The starting design is a nanobody set against a helical surface of a HEAT repeat protein from Microseira wollei. All structures and outcomes here come from computation, and none has been measured at the bench.

The target sequence: MGKIGDASAVESLLSSLKDENTDVRRNATYALGKIGNTAAAEALLYALNDPNYNIRITVVAALGEIGNTAAVQALFYALRDESIEVRKSVAYALGKIDNAAAVEVLS

The starting nanobody: QVQLQESGGGLVQAGGSLRLSCAASGSDGSIFLAGWYRQAPGKQRELVAVIFRNITRYADSVKGRFTISRDNAKNTVYLQMDSLRPEDTAVYYCNAFFRGNPDDEYWGQGTQVTVSS

Residues are numbered sequentially along each chain, without an antibody numbering scheme. From CDR1, Phe32 and Leu33 lie against the target's Ala91 and Leu94, also reaching Gly95 and Leu79 respectively. From CDR2, Val50, Phe52, Ile55 and Arg57 gather around the target's Phe76, while Arg53 forms a salt bridge with its Asp98. CDR3 pairs Arg99 with that same aspartate, rests Phe97 on the target's Lys88 and Ala91, and pairs Glu105 with its Arg87. The framework joins in through Tyr37 and Leu47, both at the target's Leu79. Each mutant is compared with the parent, the best design up to that point.

Is the R57L mutant a weaker or stronger partner for the target? Weaker, the prediction says. Arg57 in CDR2 lies against the target's Phe76 and hydrogen bonds to its Gln73. Leucine keeps the Phe76 contact but has no polar group to offer the glutamine, and the binder's Leu47 also slips off the target's Leu79. The missing hydrogen bond is a likely cost, and the parent stays.

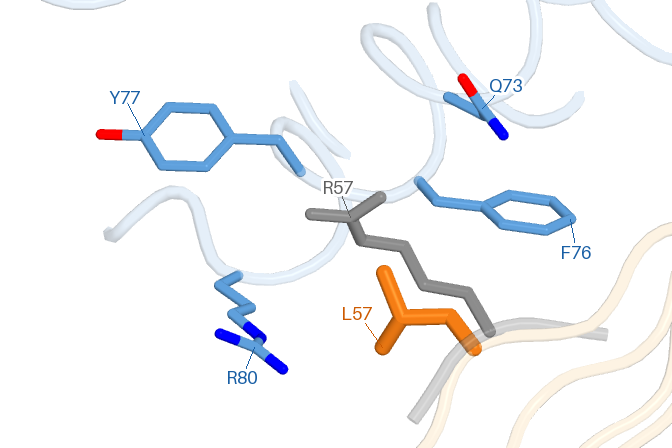
R57L near the target's Gln73, Phe76, Tyr77 and Arg80, with the old side chain in gray, the new one in orange and target residues in blue. Here and below, any dashes link polar atoms that lie close in one sampled model; some don't hold up in repeat predictions, and the text doesn't count them.

Should L33W go into the affinity-maturation round? No; it is predicted to undermine binding. Leu33 in CDR1 fits against the target's Leu79, Ala91 and Leu94, and tryptophan keeps only the leucines. CDR2 picks up some packing, but the binder's Phe32 leaves Ala91, and Tyr37 and Leu47 both let go of Leu79. The large ring may shift how the nanobody sits.

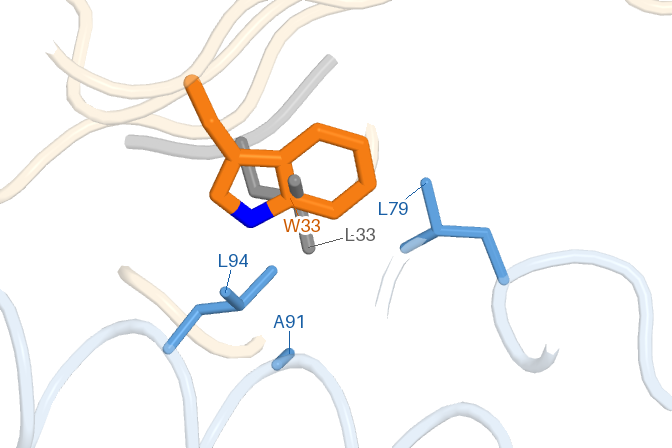
L33W with the target's Leu79, Ala91 and Leu94.

With F32L/E105V, is binding to the target tightened or loosened? Tightened, by the look of the model. In CDR1, Leu32 trades the phenylalanine's contacts with the target's Ala91 and Leu94 for one with Asp98, staying on Gly95. In CDR3, Val105 gives up the salt bridge to the target's Arg87 and makes no lasting contact.

Elsewhere, the binder's Phe52 extends to the target's Val72 and Ile97, and Thr56 gains a backbone hydrogen bond to Gln73. Leu33 loses the target's Ala91, and Tyr37 and Leu47 lose Leu79. A closer seating of CDR2 may outweigh these losses, though neither substitution can take the credit alone. Both carry forward into the new parent.

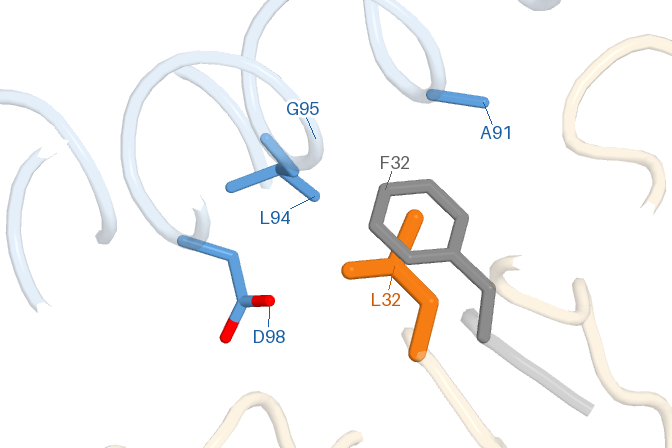
F32L with the target's Ala91, Leu94, Gly95 and Asp98.

Is binding lost with I55F/F97M? Yes, predicted binding declines. Phe55 in CDR2 touches the target's Thr69, Val72 and Phe76, just as isoleucine does, and Met97 in CDR3 stays on its Ala91. The contacts don't explain the drop or show which substitution causes it, and neither is kept.

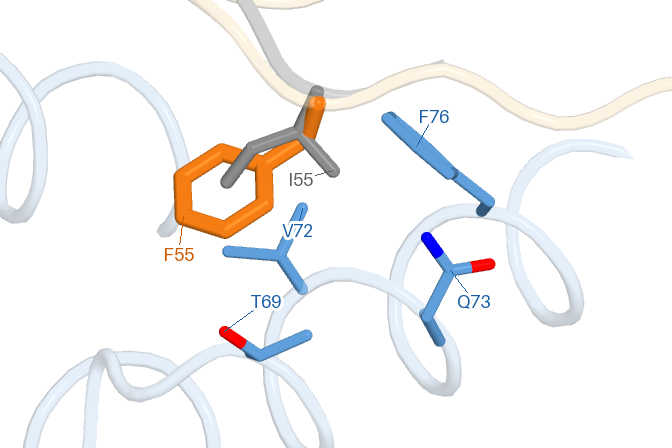
I55F with the target's Thr69, Val72, Gln73 and Phe76.

Does R53D make a weaker or stronger partner? Much weaker, as computed. The CDR2 arginine forms a salt bridge with the target's Asp98, and aspartate replaces that attraction with a like charge. The model can no longer place the nanobody reliably. With only one residue changed, this is good reason to think that charge pairing matters here.

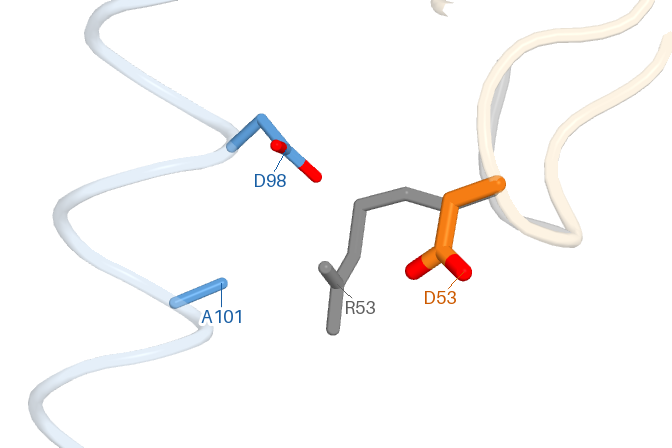
R53D with the target's Asp98 and Ala101.

Does F52A/R57S belong in the affinity-maturation round? No; it is expected to undermine binding severely. In the parent's CDR2, Phe52 spans the target's Val72, Phe76, Leu94, Ile97 and Asp98, while Arg57 holds Gln73 and Phe76. Both replacements are far shorter, and no convincing binding mode emerges. Uncovering so much hydrophobic surface is a plausible cause, but the two effects can't be separated.

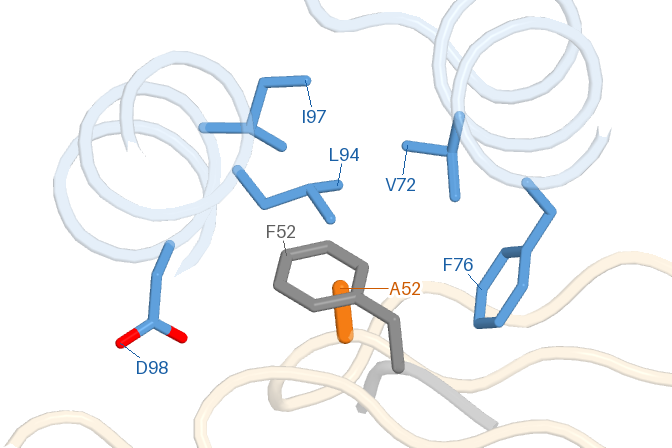
F52A with the target's Val72, Phe76, Leu94, Ile97 and Asp98.

Does D103Y tighten or loosen binding? Seemingly neither, in the prediction. Asp103 in CDR3 only grazes the target's Lys88, whereas tyrosine settles against its Tyr92. An added aromatic contact evidently need not bring a gain, and the parent keeps its aspartate.

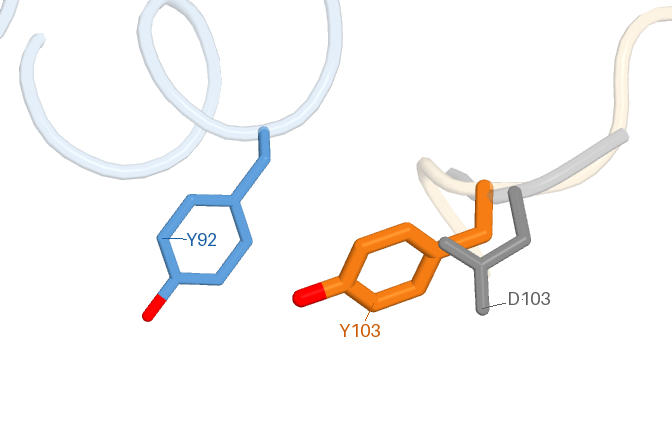
D103Y with the target's Tyr92.

Is binding lost with F52L? Yes, predicted binding falls steeply. Leucine is still hydrophobic, yet without the CDR2 ring that reaches from the target's Val72 and Phe76 across to Leu94 and Ile97, the nanobody's position becomes uncertain. This patch seems to need a particular shape, which a smaller, branched side chain doesn't supply.

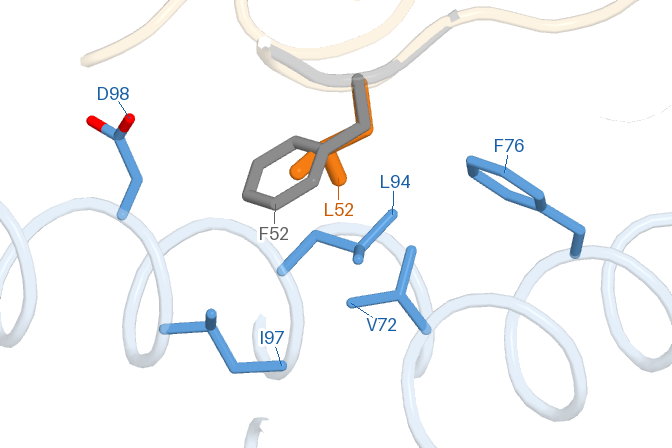
F52L, laid onto the parent's pose, with the target's Val72, Phe76, Leu94, Ile97 and Asp98.

Is the L33I/F52R mutant a weaker or stronger partner? Far weaker, it appears from the model. Isoleucine moves the branch point of the CDR1 side chain that rests on the target's Leu79 and Leu94, and arginine brings a charge to the largely nonpolar site of the binder's Phe52. No dependable complex results. Given F52L, losing the ring could be enough, so this says little about isoleucine.

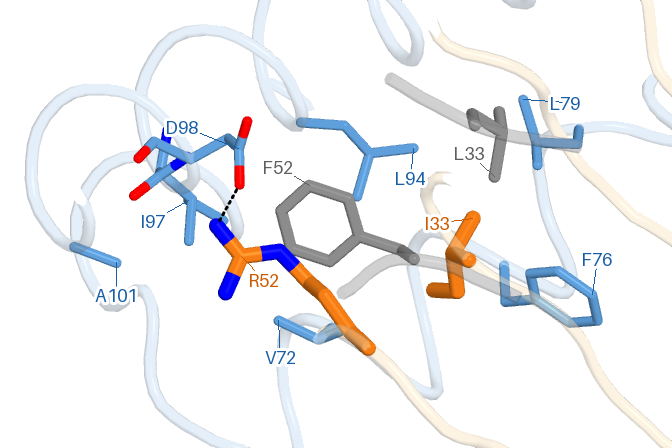
L33I/F52R with the target's Val72, Phe76, Leu79, Leu94, Ile97, Asp98 and Ala101.

Should F52W go forward for affinity maturation? No; it cuts predicted binding sharply. Tryptophan touches the same target residues as phenylalanine, and the binder's Arg53 adds packing against Asp98. But the rest of CDR2 suffers: Ile55 leaves the target's Val72, and Thr56 and Arg57 lose their hydrogen bonds to Gln73. The bigger ring probably props the loop away from the surface, so an unchanged set of neighbors can hide a poorer fit.

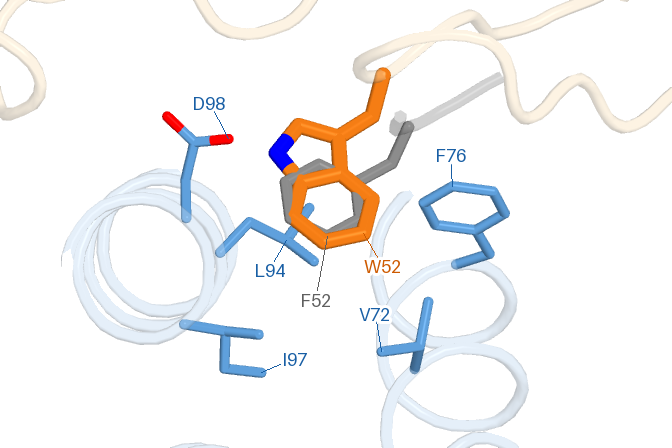
F52W with the target's Val72, Phe76, Leu94, Ile97 and Asp98.

With F52L/D103F, is binding tightened or loosened? Greatly loosened, according to the computation. The CDR2 ring again leaves the patch around the target's Phe76 and Leu94, while a new ring replaces the CDR3 aspartate near its Lys88. The model finds no arrangement it trusts. That matches F52L alone, and the added phenylalanine offers no rescue.

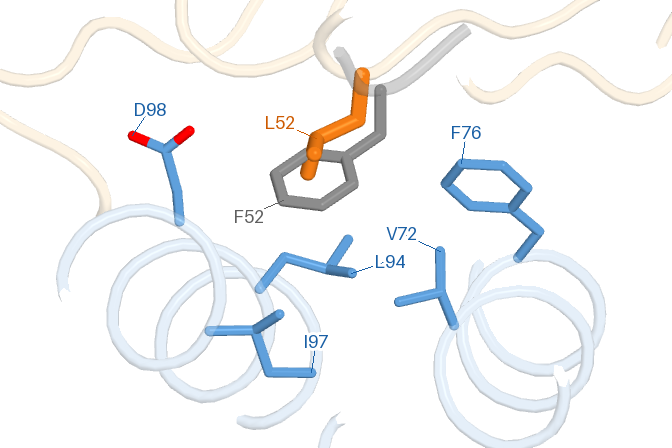
F52L with the target's Val72, Phe76, Leu94, Ile97 and Asp98.

Is binding lost with F97W? No, the prediction is a gain. The parent's Phe97 in CDR3 touches only the target's Ala91, while tryptophan keeps that contact and stretches to Leu79. Alanine's small side chain presumably leaves room for the larger ring to cover more hydrophobic surface. No other contacts change, and this mutant becomes the parent.

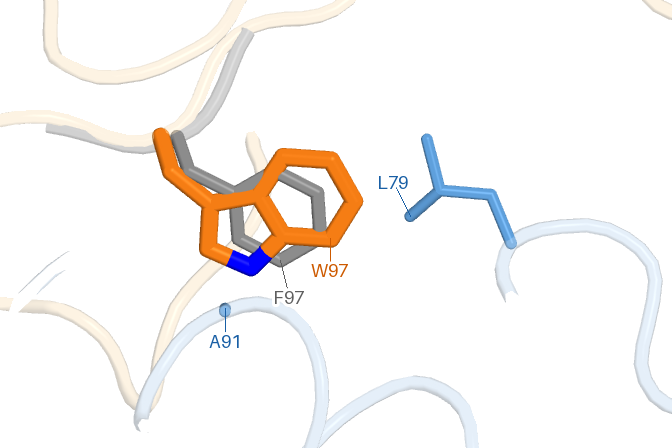
F97W with the target's Leu79 and Ala91.

Is F98L a weaker or stronger partner? Apparently neither, as modelled. Position 98 in the binder's CDR3 has no persistent contact with the target as either phenylalanine or leucine, which probably explains the indifference. The binder's Leu32 picks up the target's Leu94 without a clear benefit, and the parent is unchanged.

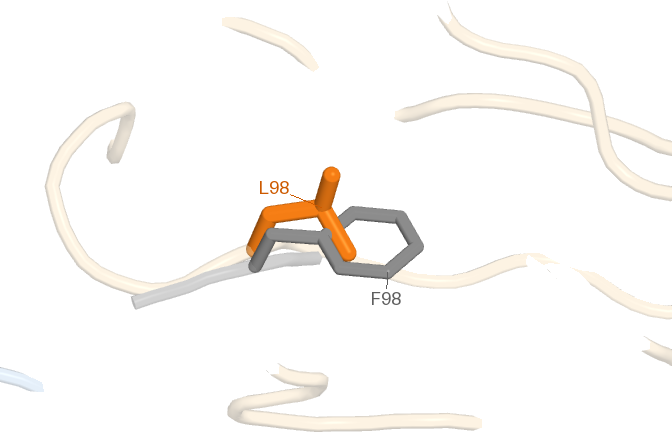
F98L, with no target residue near enough to be drawn.

Should L32N/L33E enter the affinity-maturation round? No; the expected loss of binding is large. In the parent's CDR1, Leu32 lies on the target's Gly95 and Asp98, and Leu33 on its Leu79 and Leu94. With an amide and an acid in their places, the nanobody has no well-defined position. Burying glutamate against leucines should be costly, although asparagine may share the blame.

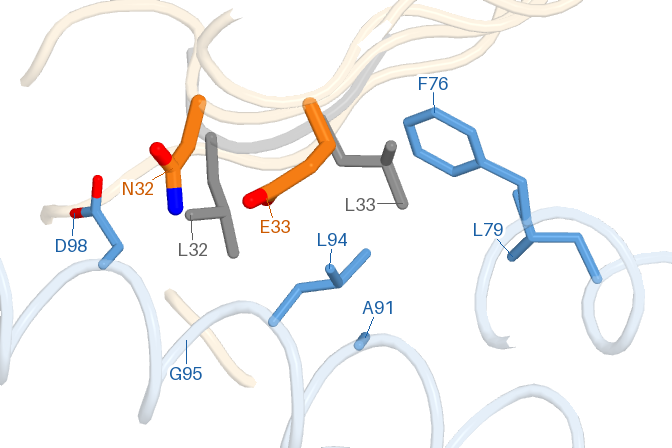
L32N/L33E, laid onto the parent's pose, with the target's Phe76, Leu79, Ala91, Leu94, Gly95 and Asp98.

Does F52D/R57L tighten or loosen the hold on the target? It loosens it a great deal, by prediction. Aspartate puts a negative charge into the CDR2 site facing the target's hydrophobic patch and Asp98, while leucine removes the side-chain partner for Gln73. The model cannot settle on a complex. R57L alone is less damaging in the starting design, so the change at position 52 is the likelier main cause.

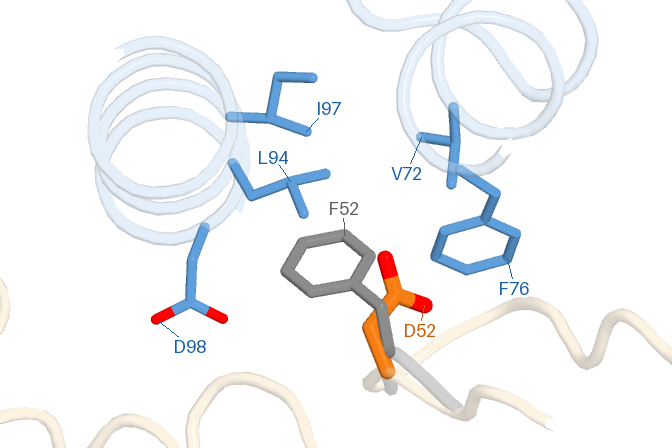
F52D, laid onto the parent's pose, with the target's Val72, Phe76, Leu94, Ile97 and Asp98.

Is binding lost with R57N/P102L? No, computed binding improves. Asn57 in CDR2 keeps both the hydrogen bond to the target's Gln73 and the contact with Phe76, suggesting that this site can do without a positive charge. In CDR3, Pro102 rests on the target's Ala91, whereas leucine lies against Tyr92. The binder's Leu32 gains the target's Leu94 and Leu47 gains Arg80, while Ile55 leaves Thr69. Either substitution could be responsible, and both pass into the new parent.

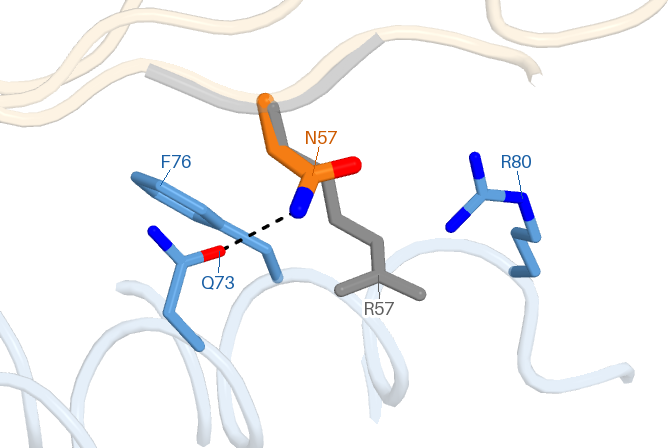
R57N with the target's Gln73, Phe76 and Arg80.

Is the I55R/N57F mutant a weaker or stronger partner? Weaker, the model suggests. In CDR2, Arg55 keeps isoleucine's contacts with the target's Val72 and Phe76 and adds a hydrogen bond to Thr69. Phe57 stays on Phe76 and reaches Arg80 but cannot hydrogen bond to Gln73, and the binder's Phe52 loses Val72. The missing Gln73 bond echoes R57L, though the arginine may also contribute. The parent stays.

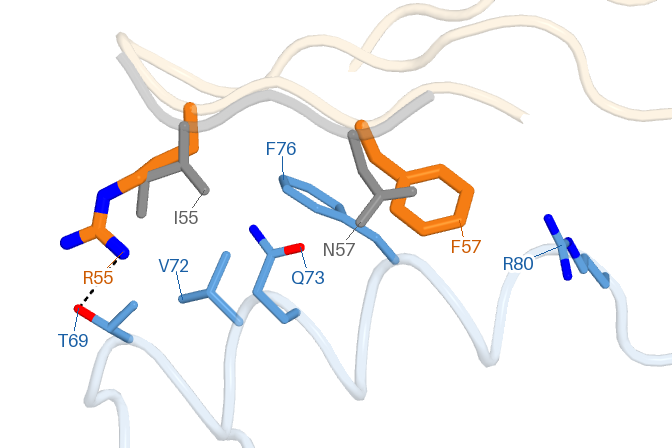
I55R/N57F with the target's Thr69, Val72, Gln73, Phe76 and Arg80.

Should L32F/L33W go into the affinity-maturation round? No; it is predicted to undermine binding heavily. Two rings replace the CDR1 leucines that together cover the target's Leu79, Leu94, Gly95 and Asp98, and no reliable placement remains. The same pair is present in the earlier L33W mutant, which still forms a modelled complex. Crowding is plausible, but its cost seems to depend on the substitutions made since.

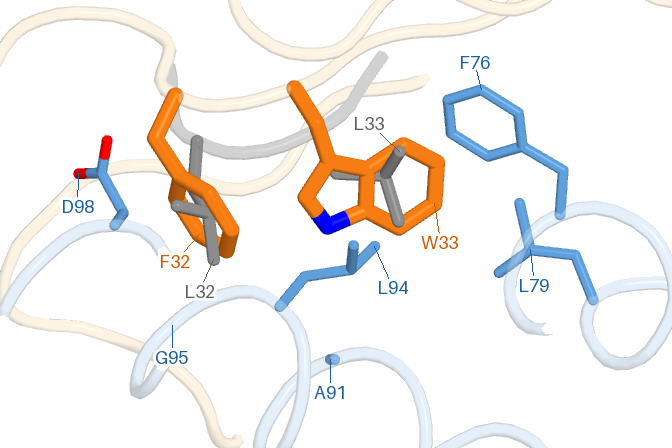
L32F/L33W with the target's Phe76, Leu79, Ala91, Leu94, Gly95 and Asp98.

The best design overall carries F32L/R57N/F97W/P102L/E105V. Its predicted binding is far better than the start's, and its interface is modelled with confidence, including a hydrogen bond from the binder's Asp103 to the target's Tyr92.

The final nanobody: QVQLQESGGGLVQAGGSLRLSCAASGSDGSILLAGWYRQAPGKQRELVAVIFRNITNYADSVKGRFTISRDNAKNTVYLQMDSLRPEDTAVYYCNAWFRGNLDDVYWGQGTQVTVSS

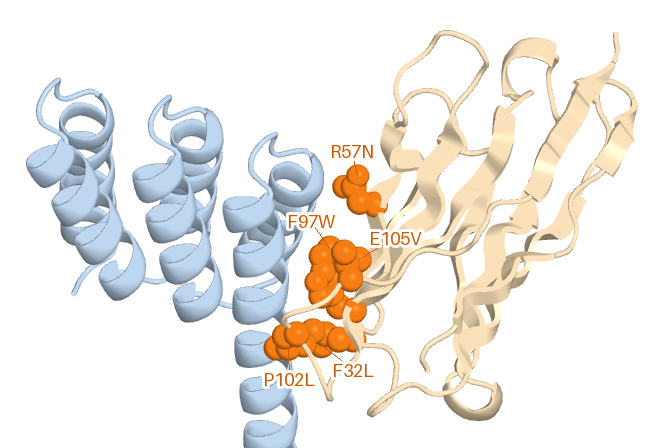
The final complex, with the target in pale blue, the binder in pale orange and the side chains that differ from the start as orange spheres.

The predictions favor a binder that closely fits the target's hydrophobic surface of Val72, Phe76, Leu79, Ala91, Leu94 and Ile97. Phenylalanine at binder position 52 is central, since every design with a smaller, larger or charged replacement fares far worse. Around it, the favored design has leucines at 32 and 33, valine at 50 and isoleucine at 55. Extra bulk helps at 97, where tryptophan links the target's Ala91 and Leu79.

Among the polar contacts, the predictions favor arginine at binder position 53 facing the target's Asp98, which the unchanged Arg99 also engages. At 57 they favor a side chain that can hydrogen bond to Gln73 while lying on Phe76, as asparagine and arginine do. Leucine at 102 sits comfortably on the target's Tyr92, positions 98 and 103 tolerate the single changes tried, and the salt bridge from 105 appears dispensable. They argue against an acid at 53, a purely hydrophobic residue at 57, tryptophan at 33, a polar pair at 32 and 33, and any of the tested departures from phenylalanine at 52.